Engineer: The target is the blue light sensor protein of Acinetobacter populi, or possibly one domain of it: MKHRLLYVSKAQQAWQTLDPVLMDIISEAVAFNSENNITGVLYYGHGFFVQCLEGDKPVVEHLFYQKILKDPRHHHCEILYAEDIDTLLFDQWSMKFAPVNKNIKDFFEDYHLDEFNPYLLTENTTLPFIHVLAQEPHYEVDSRR

The starting design is a 78-residue minibinder: SLSLKQKFKIMVTEFPDELSEEALEFYEEYFEDEDDDDLFEGLTEEEYEEFFDEHPEAIVSFIQVIIKHYGYFKKLEQ

In silico complex, binder last:
Amino acid sequence: MKHRLLYVSKAQQAWQTLDPVLMDIISEAVAFNSENNITGVLYYGHGFFVQCLEGDKPVVEHLFYQKILKDPRHHHCEILYAEDIDTLLFDQWSMKFAPVNKNIKDFFEDYHLDEFNPYLLTENTTLPFIHVLAQEPHYEVDSRR
Amino acid sequence: SLSLKQKFKIMVTEFPDELSEEALEFYEEYFEDEDDDDLFEGLTEEEYEEFFDEHPEAIVSFIQVIIKHYGYFKKLEQ
Repeated sequence: MKHRLLYVSKAQQAWQTLDPVLMDIISEAVAFNSENNITGVLYYGHGFFVQCLEGDKPVVEHLFYQKILKDPRHHHCEILYAEDIDTLLFDQWSMKFAPVNKNIKDFFEDYHLDEFNPYLLTENTTLPFIHVLAQEPHYEVDSRR
Repeated sequence: SLSLKQKFKIMVTEFPDELSEEALEFYEEYFEDEDDDDLFEGLTEEEYEEFFDEHPEAIVSFIQVIIKHYGYFKKLEQ
């Protein structure tokens, strides 16, 4: 059974674009997802992470509870979405990267939220946000081979 | 530790064929001309980050090159 899990977290430090620690995080996620048939998107902006993971439920849960939740490079991990699914949204990417951009800024403005604070997402806005991330122009860090 | 400008220059110099047109145009417009230092003089890295929010296609292209050549760039930071 395929599973989709979205979490938000706060970066341990407000790493800047291209910071070596952020590159380590992305590279590790790409390698693990590729080896384990996990697809997804990683967003980083303004000191926040948002990650959506799709794959076999035991594998996705292992990744989250045994690796992501224990990673000291972020904290305050909160699951906003966890559902069994029939259709993948990110099946072309071991890791799609979603930088801050106009469509994401417009989403938050349309819902009267701060410029970007993913902890403000609610049950009614989380699924629409996942679809915004899925519909962004192709910003793949690594495509499936 | 390398500055953002140094990282961009290395990527444009060593891997130009792997960068998108958006990334190359971004570099040429904002970082190639050393005589434009006054335009960006004194900006913090945070101020550069806000500027990068307007150029997501370029930033992703640079990230893709770094991830593709992760071992090379990791050694440069040591």

How does it sit?

Analyst: Binder helix 4 lays I63, I66 and I67 across a nonpolar target patch that includes L18, M23, I26 and F97. Helices 1 and 3 flank the target's Q16–L18 loop, and helix 5 reaches its D24. All structures and binding outcomes here are computed, not measured.

Engineer: What do the substitutions K7V and F52S do? Binder K7 hydrogen-bonds to the target's L18 backbone, and F52 rests on T17.

Analyst: They are predicted to diminish binding. V7 has no steady contact, and S52 only grazes target P99 and V100. Losing the ring against T17 may contribute.

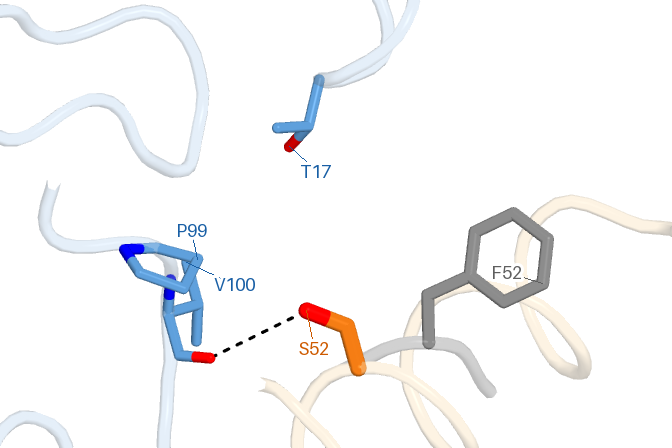
F52S near target T17, P99 and V100, with the old side chain gray, the new one orange and target residues blue. Each close-up shows one of several predicted models, with close polar atoms joined by dashes; the description keeps to bonds found in a majority of the models.

Engineer: And E49R, P56F and Q64E? E49 brushes target Q16, P56 meets N101 and Y139, and Q64 contacts V141 and hydrogen-bonds to E140's backbone.

Analyst: Predicted binding is far weaker, with no reliable pose. Placing a carboxylate beside target E140 is one possible cause.

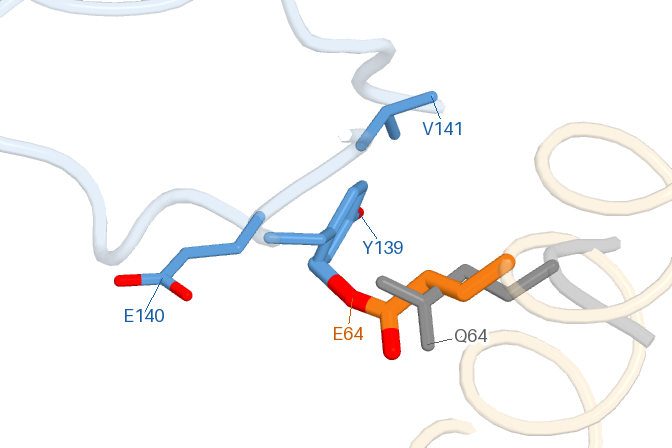
Q64E beside target Y139, E140 and V141.

Engineer: Next come K7I, E45D and Y70E. K7 holds the target's L18 backbone, E45 skims Q16, and Y70 lies on D24 and S27, hydrogen-bonding to D24.

Analyst: Together they are predicted to be neutral. I7 loses its contact, D45 still skims Q16, and E70 hydrogen-bonds to S27. The K7 bond therefore looks dispensable.

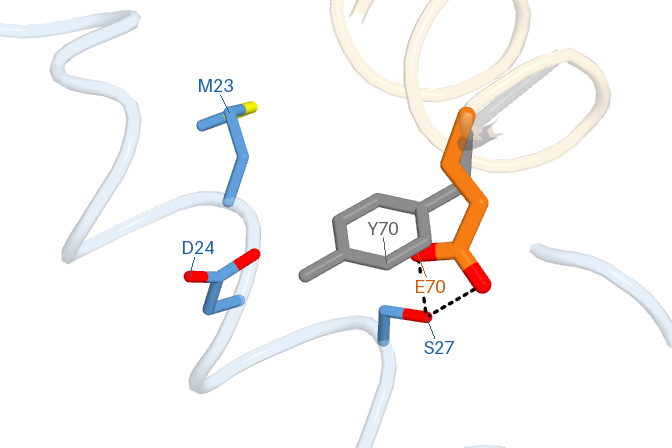
Y70E near target M23, D24 and S27.

Engineer: What about D53S, F62L and I66T? D53 touches target V100, F62 grazes L18, and I66 covers L18 and M23.

Analyst: This is a poorer predicted binder. Position 53 makes a backbone hydrogen bond with P99 and L62 reaches L18, but T66 keeps only M23, and binder F52 leaves T17. Polar threonine may suit that greasy patch badly.

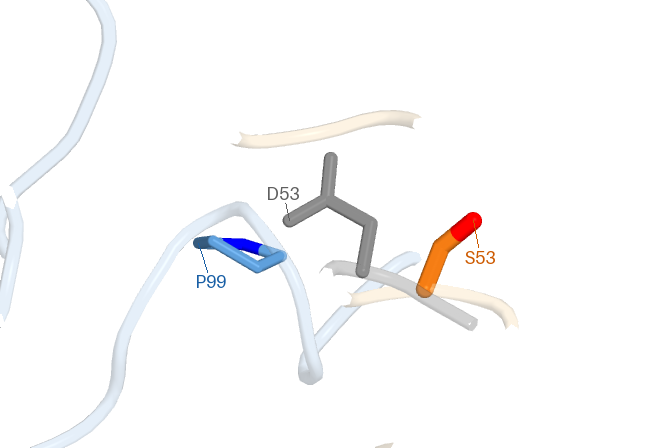
D53S near target P99, with the old binder laid onto the new pose.

Engineer: How do I63F, Y70F and E77D fare? I63 nestles among target L18, M23, F97 and V141, Y70 bonds to D24, and E77 brushes P20.

Analyst: They are predicted to be strongly deleterious, and the binder's placement becomes uncertain. A rigid ring may not fit the space I63 fills.

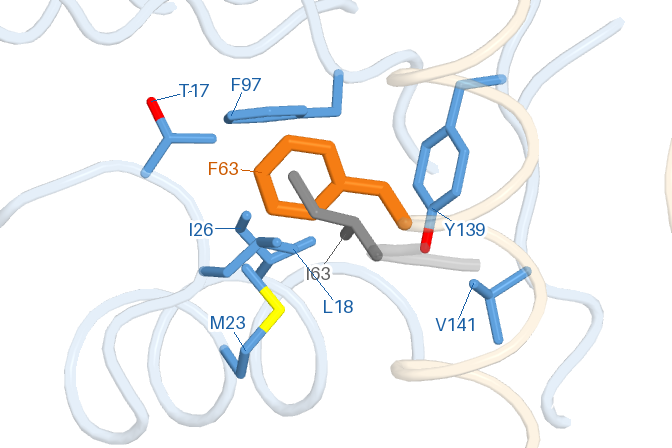
I63F among target L18, M23, F97 and V141.

Engineer: Suppose Y70F comes with I59L instead. I59 sits on target T17, and Y70 on D24 and S27.

Analyst: Predicted binding is weaker. L59 adds L18 and V100, but F70, lacking the hydroxyl, keeps only S27. Binder F52 also loses T17, and I67 loses M23. Since E70 gives up D24 in a neutral trial, the disturbed packing may matter more.

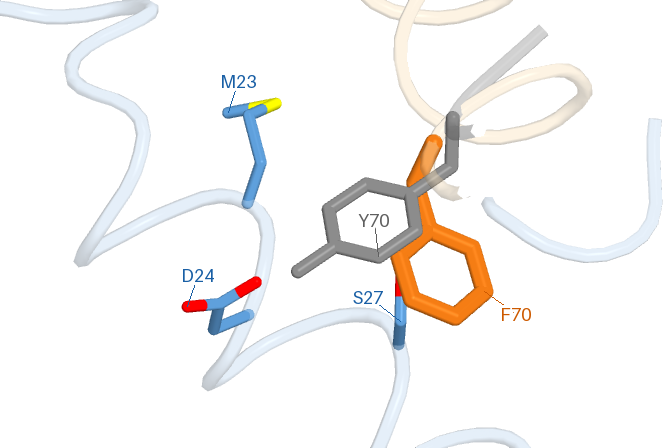
Y70F near target M23, D24 and S27.

Engineer: What of F8H, E49S and E77K? F8 leans on target L18, while E49 and E77 lightly touch Q16 and P20.

Analyst: The set is predicted to diminish binding sharply, leaving no trustworthy pose. Histidine is plausibly too polar a partner for L18.

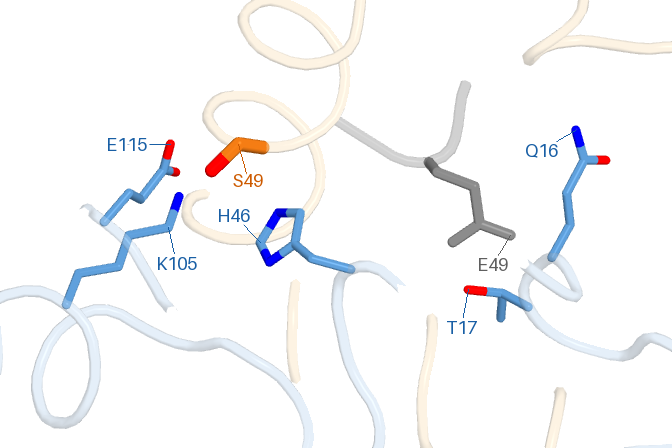
E49S near target Q16 and T17, with the variant laid onto the earlier design's pose.

Engineer: Take L4A, I63G and E77Q. L4 touches target L18, I63 fills the nonpolar patch, and E77 grazes P20.

Analyst: That makes a much poorer predicted binder, without a dependable pose. Alanine and glycine strip away nonpolar surface, and glycine may also loosen helix 4.

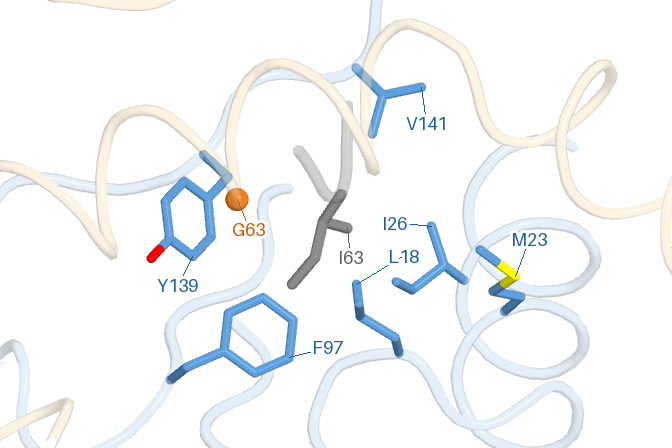
I63G among target L18, M23, F97 and V141.

Engineer: And V60I, I63F and I66Y? V60 meets target P99 and Y139, while I63 and I66 share L18 and M23.

Analyst: Predicted binding is much weaker, and again no pose is credible. All three side chains grow, probably crowding a snug surface.

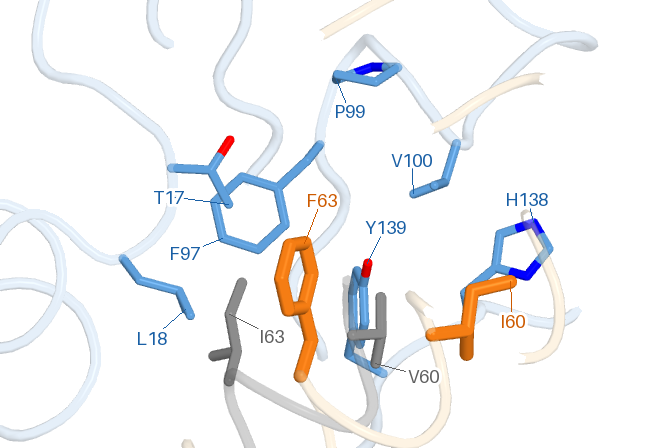
I63F and V60I near target L18, F97, P99 and Y139.

Engineer: What happens with E49H, D53E and E57Y? E49 skims target Q16, D53 touches V100, and E57 hydrogen-bonds to Y139.

Analyst: They are predicted to boost binding, giving the best design so far. E53 forms a salt bridge with target K105 and a hydrogen bond with H46, probably thanks to its longer reach. Y57 lies against H138 and Y139, bonding to their backbone. H49 makes no steady contact, and binder Q64 loses its E140 bond. Neither gain is tested alone.

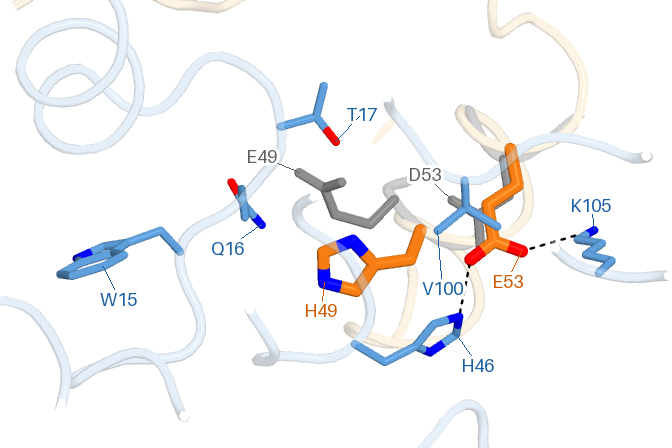
D53E and E49H near target Q16, H46, V100 and K105.

Engineer: From that design, what about F8I, Y57E and Y70K? F8 touches target L18, Y57 holds H138 and Y139, and Y70 covers M23, D24 and S27.

Analyst: The combination is predicted to be highly deleterious. K70 gains a salt bridge to D24, but the pose shifts, I8 loses L18 and E57 hardly reaches Y139. A charge pair apparently cannot make up for the lost aromatic packing.

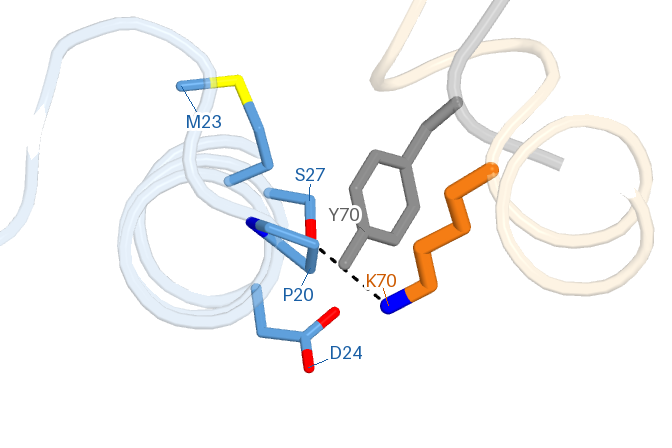
Y70K near target M23, D24 and S27.

Engineer: And F52N, Y57H and Y70H? F52 rests on target T17, Y57 on H138 and Y139, and Y70 bonds to D24.

Analyst: Predicted binding falls steeply. H70 preserves the D24 bond, but N52 leaves T17 and H57 only brushes its partners. The binder shifts, and E53 loses its bonds to H46 and K105. The larger rings may help keep it seated.

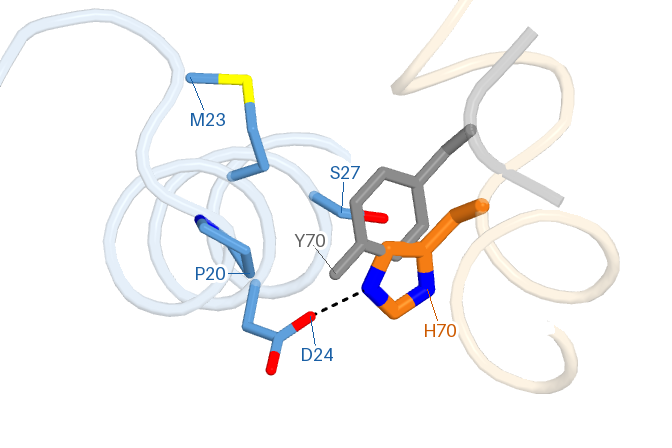
Y70H near target M23, D24 and S27.

Engineer: What about E45D, H49E and I67V? E45 grazes target A14, H49 has no steady partner, and I67 touches M23, I26 and S27.

Analyst: This is a better predicted binder and becomes the best design so far. D45 hydrogen-bonds to Q16, and the restored E49 to T17's side chain and backbone. V67 trades M23 for V30. Anchoring the target loop may help, though the substitutions cannot be credited separately.

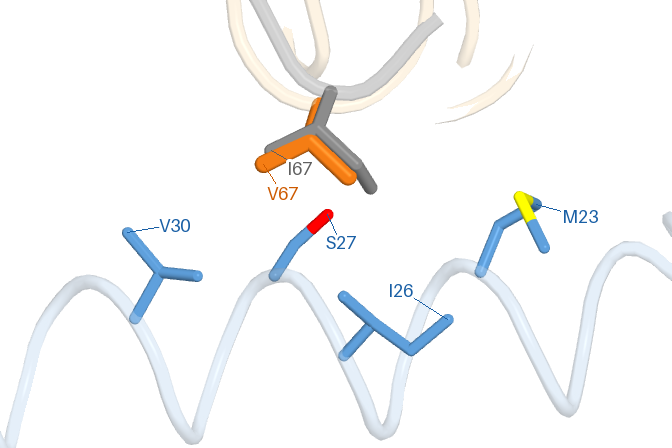
I67V near target M23, I26, S27 and V30.

Engineer: Then E49K, E53R and E77K? E49 bonds to target T17, E53 to H46 and K105, and E77 brushes P20.

Analyst: These are predicted to diminish binding severely, and no convincing pose remains. The charge reversals remove hydrogen-bond acceptors, and R53 would likely repel K105.

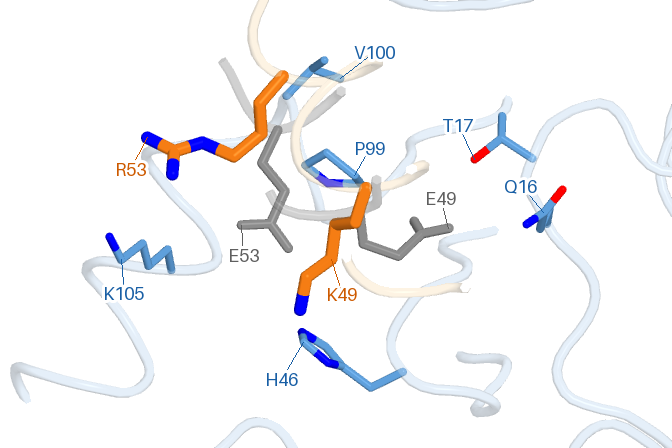
E53R and E49K near target T17, H46 and K105.

Engineer: How about L4F and Y48Q? L4 rests on target L18, and Y48 on Q16.

Analyst: The pair is predicted to be beneficial and is carried forward. F4 spans Q16, T17 and L18, Q48 hydrogen-bonds to Q16, and binder K7 regains L18's backbone. A broad ring and an amide partner plausibly suit this partly nonpolar, partly polar loop.

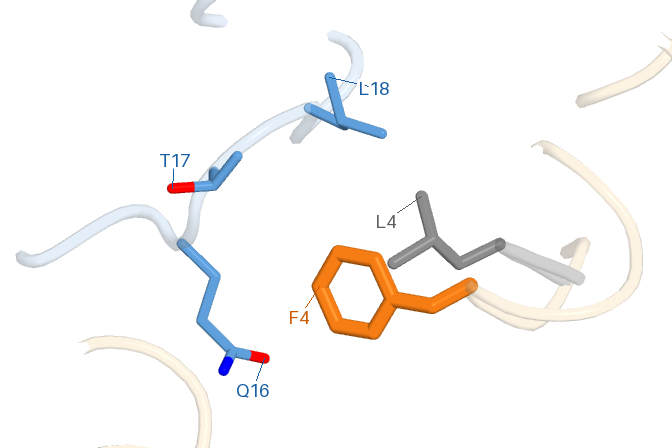
L4F against target Q16, T17 and L18.

Engineer: And F52I, E53A and P56E? F52 touches target T17, E53 holds H46, V100 and K105, and P56 meets N101.

Analyst: Predicted binding is far weaker. I52 keeps T17, but A53 has no steady contact, E56 moves to Y139, and the shifted pose pulls binder F4 off Q16 and T17. Losing the E53 salt bridge may contribute, as may replacing a rigid proline.

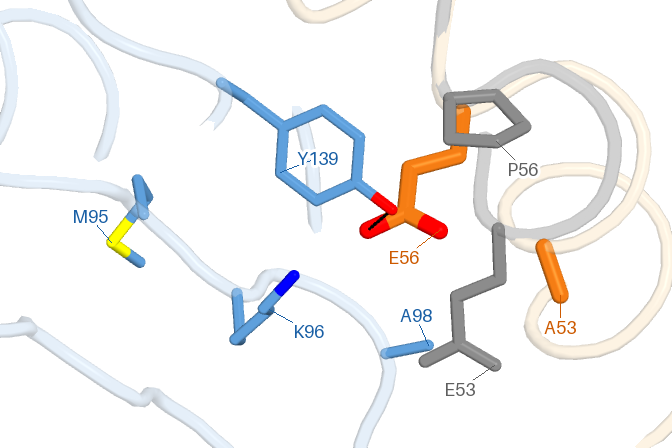
P56E and E53A with target M95, K96, A98 and Y139, the old binder laid onto the new pose.

Engineer: Which design is best overall?

Analyst: The one carrying L4F, E45D, Y48Q, D53E, E57Y and I67V. It is a far better predicted binder than the start, with a confidently modelled interface: SLSFKQKFKIMVTEFPDELSEEALEFYEEYFEDEDDDDLFEGLTDEEQEEFFEEHPYAIVSFIQVIVKHYGYFKKLEQ

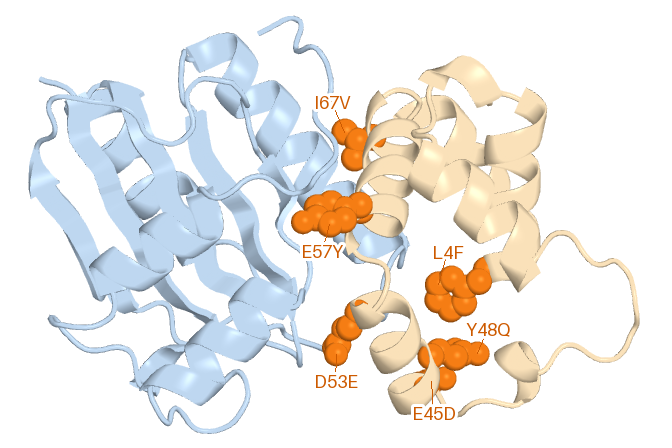
The final complex, with the target pale blue, the binder pale orange and side chains that differ from the start as orange spheres.

Engineer: What does this target want from a binder?

Analyst: The predictions favor medium-sized nonpolar side chains at binder positions 60, 63, 66 and 67, against target P99, F97, L18, M23 and I26. Along the target's Q16–L18 loop, they favor phenylalanine at 4, 8 and 52, plus hydrogen-bonding partners at 45, 48 and 49. Around the edges, they favor glutamate at 53 for target H46 and K105, proline at 56 for N101, and tyrosine at 57 for P137 and H138. Tyrosine at 70 suits target D24, though glutamate appears tolerated.

They disfavor rings or glycine at 63, polar replacements at 8, 52 and 66, and positive charges at 49 and 53. Since every trial combines substitutions, each of these preferences remains an inference.